Client: What is the target, and where is its site?

Consultant: It is a CoxG family protein from Bacillales, possibly just one domain. The site pairs a loop with a helical surface rich in valines and basic residues.

Client: The target sequence is: MQLKGENRCHTSADTLYHALLDPQKLALALPGCKRLDVPEPNVYTGQVELGVGPVKGVYDVTVKVVEQQPPTYLKLAAEGNGLTGQVAFTMELTLAENEGVTQANWMVDAKVSGLVASVGSRVLGKVARFIADQFFSKILSAQPQAGSSDAVQAVSNDR

The starting 90-residue minibinder is: GKEEVKREIQIILEAARYVYKNADLSKETKRILRSILKRILIRVLKKHGIDPNSPKVQFLLSLFDDEEGEKMFEQFVDDDDDFIDDIINQ

Backbone model:
Amino acid sequence: MQLKGENRCHTSADTLYHALLDPQKLALALPGCKRLDVPEPNVYTGQVELGVGPVKGVYDVTVKVVEQQPPTYLKLAAEGNGLTGQVAFTMELTLAENEGVTQANWMVDAKVSGLVASVGSRVLGKVARFIADQFFSKILSAQPQAGSSDAVQAVSNDR
Amino acid sequence: GKEEVKREIQIILEAARYVYKNADLSKETKRILRSILKRILIRVLKKHGIDPNSPKVQFLLSLFDDEEGEKMFEQFVDDDDDFIDDIINQ
């Protein structure tokens, strides 16, 4: 199945491109990131808690950078395995800068199985956009020592 | 029929959109209202024989559970008829 979307970041394409490959910034920007390692160049492995509703869960992930054309193009191959299902995908990311704003266009070609597959491509598209929105909102704010450290407290659950 | 349940679901989603966009409502008031809207949505689905335990319906219902679901709700276009059709036609 194919999923696509776009996000805008108020930065240069070069700055955004290098942030997307920085493991420290990625670990802070990925929603629910519990662990992120770089066992070899262009390979990221980790554990993330992602999704909404029935597809929310902890996923073991491997991401490989398979093509780069800095600062405008990045292609990834990824797989994620969790209790609710499995996802394998390629992602193409194109960055276009105009007047200090960079538009990130992403296109995902995915194969899914398990409970993840049963929610359908329309739901998966909405979840992907939700994850992308959270990610791109955080990727530039993930600066080491950018100010006083925030002890981001876990949000209290009001039930 | 199918047009009636689609309209009823659309009305509930529009009410949720109003609640979530209303800056004058406290977090507690929003929690109460989304809980009420969730119960109404479950009742509408059952009235029309739609299984509330199906994965697509469970995803829809999860949008009413917490603030994370509220943020996810922002990803819905105002008139996402195709998703509602998927719910109805499964």

Consultant: Every structure and outcome here is a computed prediction, not a laboratory measurement.

Client: Suppose we change the binder's aspartate 86 to glutamine. Is binding predicted to drop?

Consultant: Yes, it is predicted to drop. Asp86, in the binder's fifth helix, forms a salt bridge with target Arg122. Neutral glutamine cannot, which may explain why no reliable pose emerges.

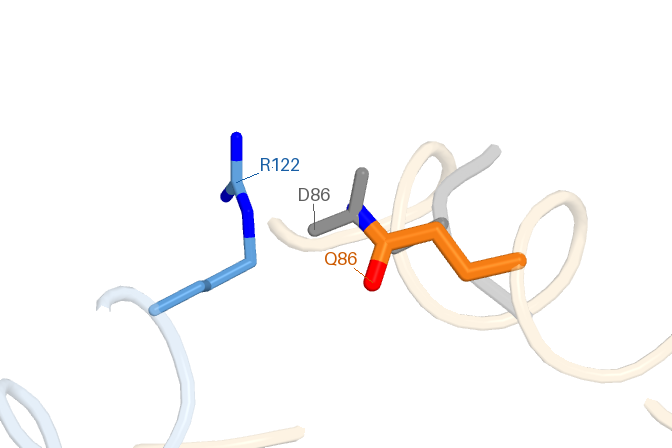
Aspartate 86 to glutamine beside target Arg122, with the old side chain gray, the new orange and target residues blue. Only one of the repeated predictions is pictured each time, with dashes for its possible hydrogen bonds; only those that persist from model to model count as bonds in the text.

Client: Should I expect glutamate 68 to asparagine, aspartate 82 to glutamate and phenylalanine 83 to tryptophan to boost binding?

Consultant: No, expect a decline, with the binder's placement uncertain. Originally, Glu68 pairs with target Lys56, while Asp82 and Phe83 meet target Arg122. Removing one charge and enlarging two side chains may upset that fit.

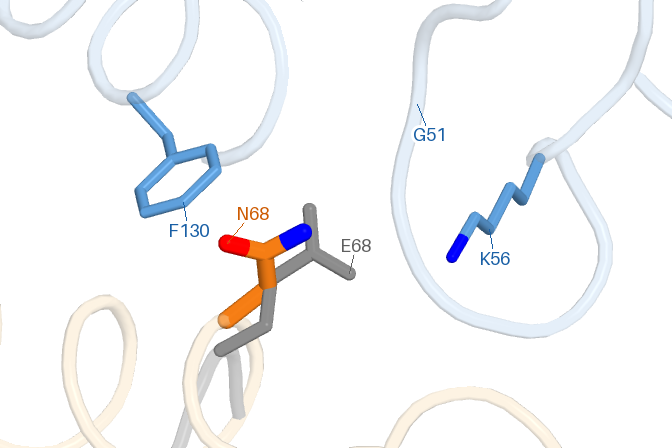
Glutamate 68 to asparagine, with target Gly51, Lys56 and Phe130.

Client: What is predicted for proline 55 to phenylalanine, serine 62 to methionine and methionine 72 to isoleucine?

Consultant: Decline. Pro55 rests on target Leu115, Ser118 and Val119, Ser62 grazes the target loop, and Met72 spans target Val52, Lys126, Val127 and Phe130. Branched isoleucine may lack methionine's reach, but without a dependable pose the culprit is unclear.

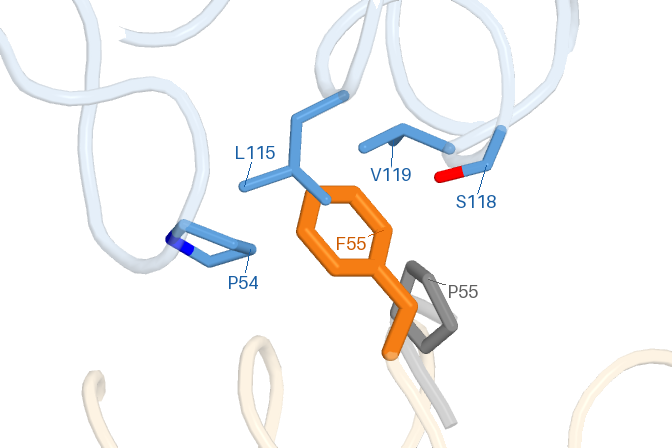
Proline 55 to phenylalanine, with target Pro54, Leu115, Ser118 and Val119.

Client: Assume we change glutamine 58 to arginine, glutamate 68 to aspartate and phenylalanine 76 to glutamate. Is binding predicted to fall?

Consultant: Yes, a fall is predicted, and the pose is unresolved. Gln58 lies against target Pro54, and Phe76 against target Lys126. Losing that ring may cost packing, and shorter Asp68 may struggle to reach target Lys56.

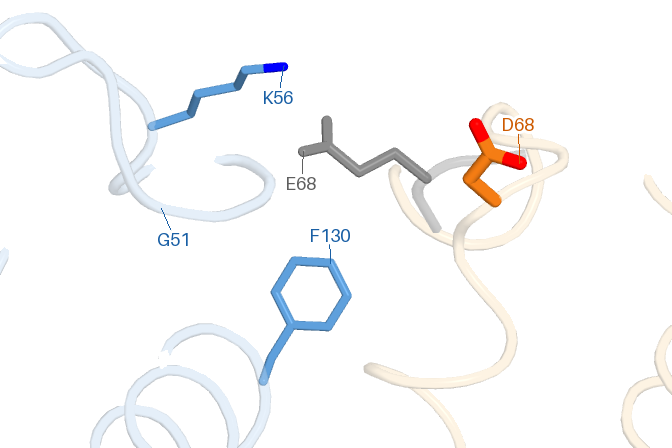
Glutamate 68 to aspartate, overlaid on the earlier pose, with target Gly51, Lys56 and Phe130.

Client: Should phenylalanine 59 to tyrosine, glutamine 75 to histidine and phenylalanine 76 to lysine strengthen binding?

Consultant: No, expect weaker binding and no trustworthy pose. Phe59 sits among nonpolar target Val52, Pro54 and Val123, where a hydroxyl may be unwelcome. Gln75's hydrogen bond to target Asp133 is at risk, and Lys76 could repel target Lys126.

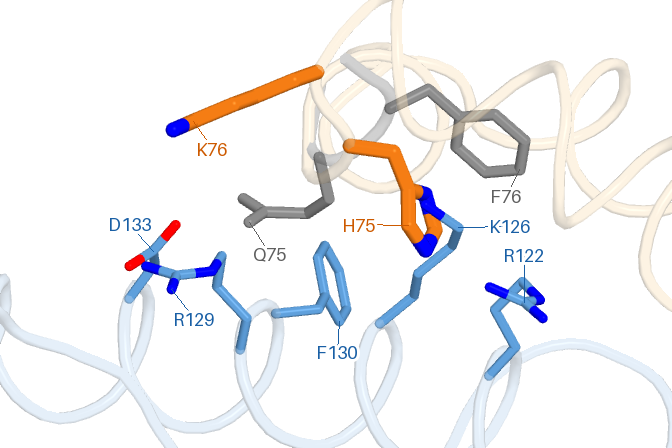
Glutamine 75 to histidine and phenylalanine 76 to lysine, overlaid on the earlier pose, with target Lys126, Arg129, Phe130 and Asp133.

Client: What is the prediction for aspartate 66 to asparagine with glutamine 75 to tyrosine?

Consultant: Improvement. Binder loop residue 66, previously without a steady partner, now hydrogen-bonds to target Gly51's backbone. Tyr75, in helix four, keeps glutamine's contacts with target Arg129, Phe130 and Asp133, adding packing on Asp133 and a backbone hydrogen bond with target Lys126. Binder Ser62 gains a bond to target Gly53's backbone, while Glu68 loses its salt bridge. Either change could be responsible, and both enter the best design so far.

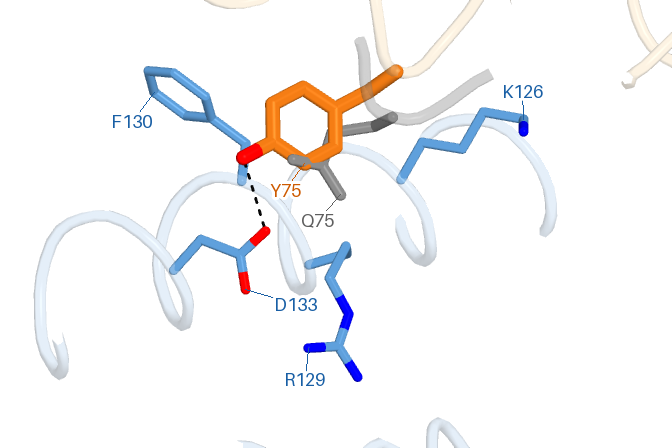
Glutamine 75 to tyrosine, with target Lys126, Arg129, Phe130 and Asp133.

Client: Take glutamate 68 to glutamine, tyrosine 75 to glutamate and phenylalanine 76 to alanine. Is binding predicted to drop?

Consultant: Yes, it is predicted to drop sharply, with no settled pose. The rings covering the target's helical surface from Val123 to Asp133 disappear, and Glu75 may repel that aspartate.

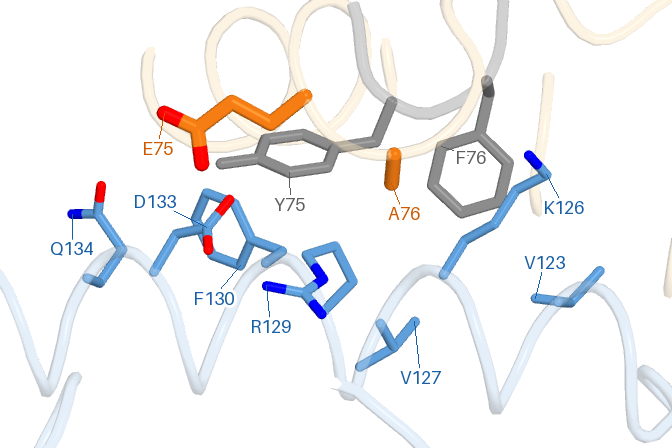
Tyrosine 75 to glutamate and phenylalanine 76 to alanine, overlaid on the earlier pose, with target Val123, Lys126, Phe130 and Asp133.

Client: Should I expect a boost from phenylalanine 76 to tryptophan with aspartate 82 to tyrosine?

Consultant: No, expect little change. Trp76 keeps target Lys126 but loses Val123, and Tyr82 lies against target Arg122 without the salt bridge. Binder Glu68 regains its bridge to target Lys56, perhaps compensating. Neither change is kept.

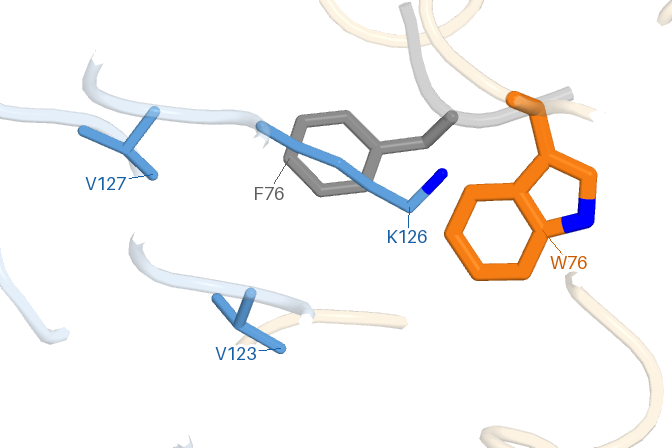
Phenylalanine 76 to tryptophan, with target Val123, Lys126 and Val127.

Client: Sum up the predicted effect of asparagine 66 to arginine with aspartate 80 to serine.

Consultant: Decline. Arg66 gives up the hydrogen bond to target Gly51 and brings positive charge near target Lys56. Ser80, also in a binder loop, loses aspartate's salt bridge to target Lys126. Both plausibly suit this basic surface poorly.

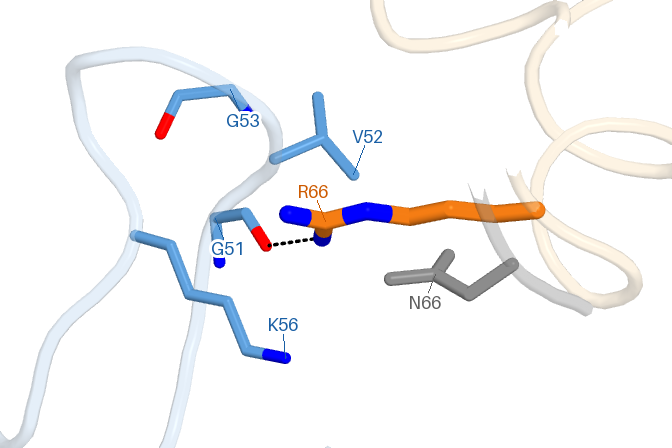
Asparagine 66 to arginine, with target Gly51, Val52, Gly53 and Lys56.

Client: With phenylalanine 59 to tyrosine and aspartate 86 to alanine, is binding predicted to weaken?

Consultant: Yes, greatly, and the modelled placement is unreliable. Alanine removes the bridge to target Arg122, as glutamine does, while tyrosine again brings a hydroxyl toward the target's valines.

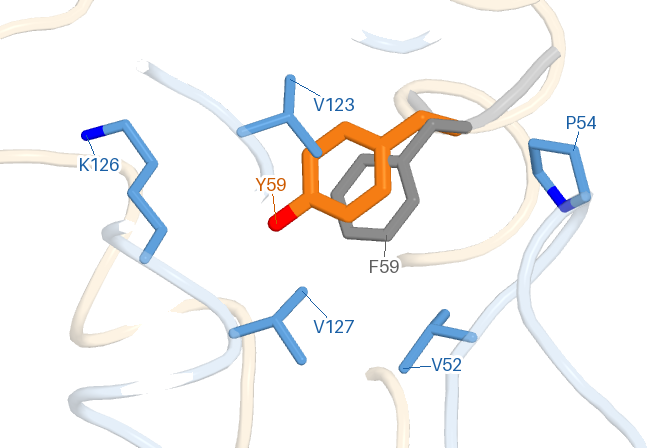
Phenylalanine 59 to tyrosine, with target Val52, Pro54, Val123 and Val127.

Client: Should I expect phenylalanine 59 to isoleucine, phenylalanine 76 to glutamate and aspartate 82 to glutamine to help?

Consultant: No, expect a steep decline, without a credible pose. Both rings touching target Val123 go, along with one salt bridge to target Arg122. Their separate costs are unknown.

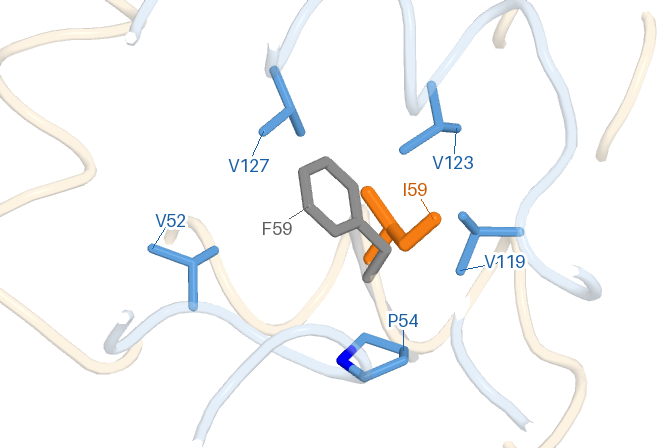
Phenylalanine 59 to isoleucine, overlaid on the earlier pose, with target Val52, Pro54, Val123 and Val127.

Client: What is predicted for lysine 56 to leucine, glutamate 68 to methionine and aspartate 78 to glutamate?

Consultant: Improvement. Residue 68 moves from target Gly51 and Val52 to Leu50 and Phe130, nonpolar neighbors that probably suit methionine. Leu56 only brushes target Val119, where lysine packed, and Val123. Binder loop residue 78 has no lasting contact either way. Credit cannot be divided, and all three join the best design so far.

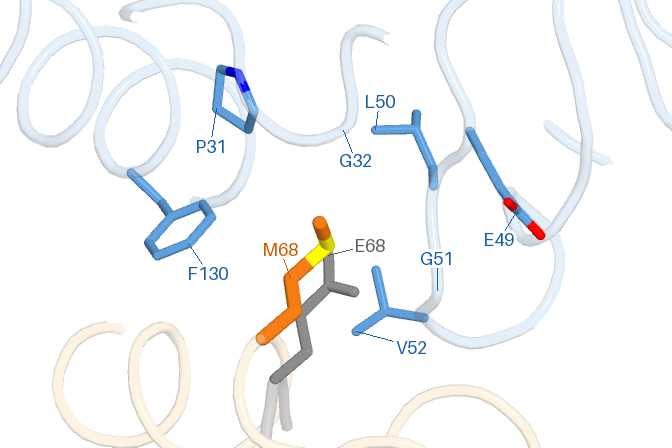
Glutamate 68 to methionine, with target Leu50, Gly51, Val52 and Phe130.

Client: Assume glutamine 58 to arginine, serine 62 to threonine and asparagine 66 to methionine. Is binding predicted to drop?

Consultant: Yes, a large drop is predicted, leaving the pose in doubt. All three face the target loop. Methionine cannot replace Asn66's side-chain hydrogen bonding, and threonine's extra methyl may crowd the bond to target Gly53.

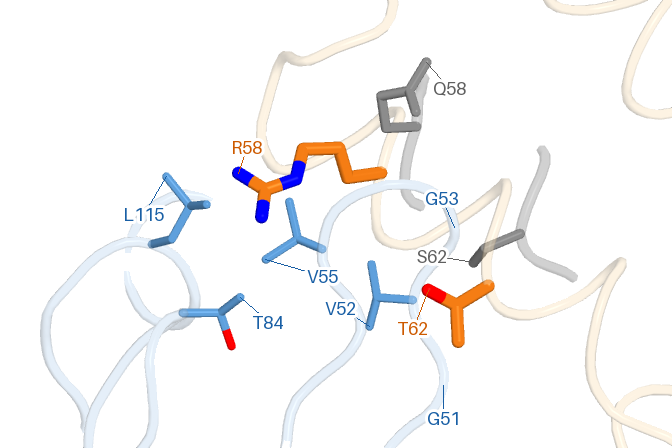
Serine 62 to threonine and glutamine 58 to arginine, with target Gly51, Val52 and Gly53.

Client: Should phenylalanine 59 to isoleucine with phenylalanine 76 to tyrosine boost binding?

Consultant: No, expect a decline. Ile59 keeps target Pro54 and Val123 but trades Val52 and Val127 for Val119, while Tyr76 retains phenylalanine's partners. Binder Gln58 gains packing on target Pro54, and Pro55 leaves target Ser118. The weaker hold on Val52 may matter, though the hydroxyl could too.

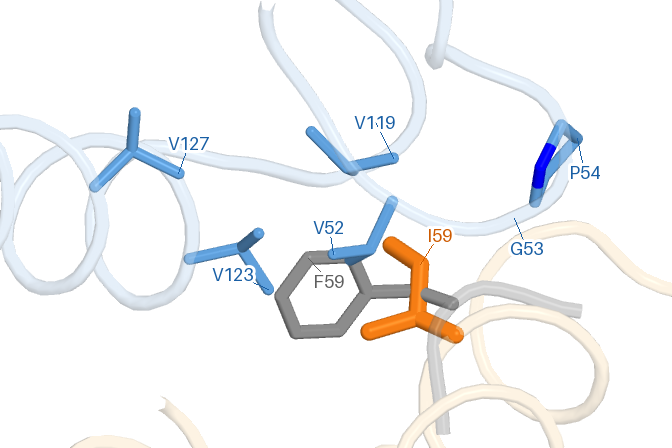
Phenylalanine 59 to isoleucine, with target Val52, Pro54, Val119 and Val123.

Client: Give a verdict on the predicted effect of phenylalanine 59 to leucine, serine 62 to arginine and lysine 71 to glutamate.

Consultant: Decline, and a large one, with no convincing pose. Glu71 removes a like-charge pairing with target Lys138, but replaces a side chain resting on target Phe130. Arginine may be too bulky for serine's place against the target loop, and leucine's own effect is unclear.

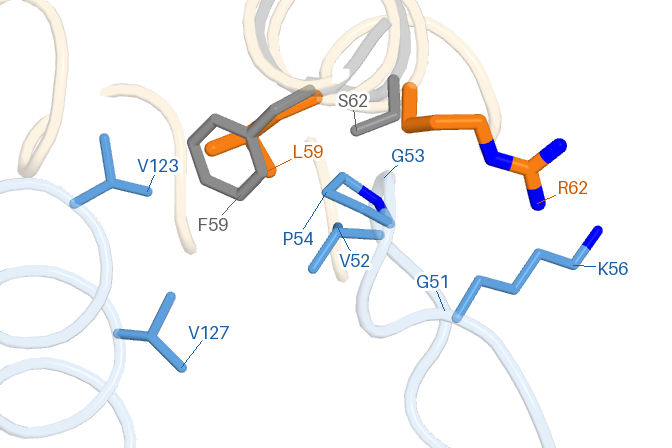
Phenylalanine 59 to leucine and serine 62 to arginine, with target Val52, Gly53, Pro54 and Val123.

Client: Suppose we change only phenylalanine 59 to valine. Is binding predicted to drop?

Consultant: No, it is predicted to rise greatly. Val59, in helix three, keeps target Val52, Pro54 and Val123 while releasing Val127. Binder Phe76 now reaches target Val52 as Ser62 leaves it, and Gln58 packs on target Pro54. The smaller side chain may let neighbors settle closer, though the contacts alone hardly explain so large a gain. This change is kept.

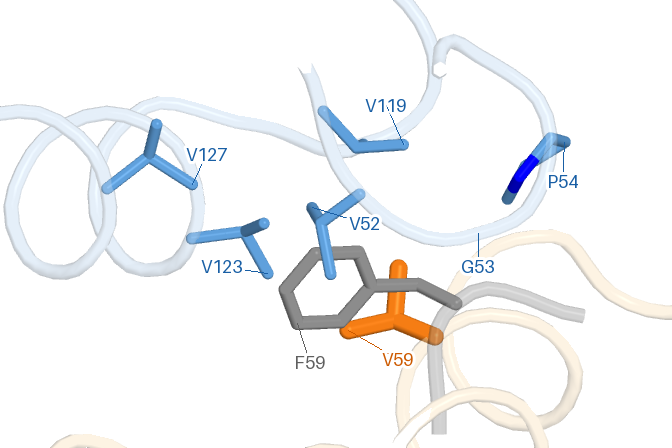
Phenylalanine 59 to valine, with target Val52, Pro54, Val123 and Val127.

Client: Which design is best overall?

Consultant: That valine variant, with a confidently modelled interface and predicted binding far above the start. It carries Leu56, Val59, Asn66, Met68, Tyr75 and Glu78: GKEEVKREIQIILEAARYVYKNADLSKETKRILRSILKRILIRVLKKHGIDPNSPLVQVLLSLFDNEMGEKMFEYFVEDDDDFIDDIINQ

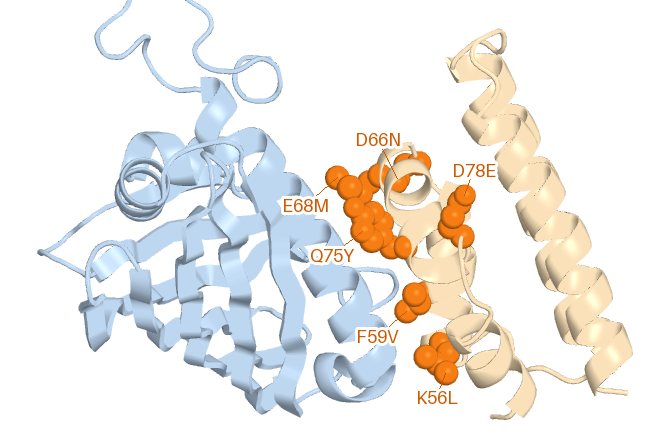
The final complex, with the target pale blue, the binder pale orange and changed side chains as orange spheres.

Client: What does this target want from a binder?

Consultant: The predictions favor a nonpolar center: compact Val59 against target Val52, Pro54 and Val123, aromatic Phe76 beside it, and Met68 and Met72 on target Phe130. Around that, they favor Tyr75 reaching target Asp133, small polar Ser62 and Asn66 facing the target loop, and acidic Asp86 at target Arg122. Asp82 pairs there too, but seems more replaceable.

They disfavor neutralizing Asp86, and variants with arginine facing the target loop or a charged or tiny residue at binder position 76. Apart from Val59 and Asp86, these preferences rest on modelled contacts and combined changes, so they are less certain.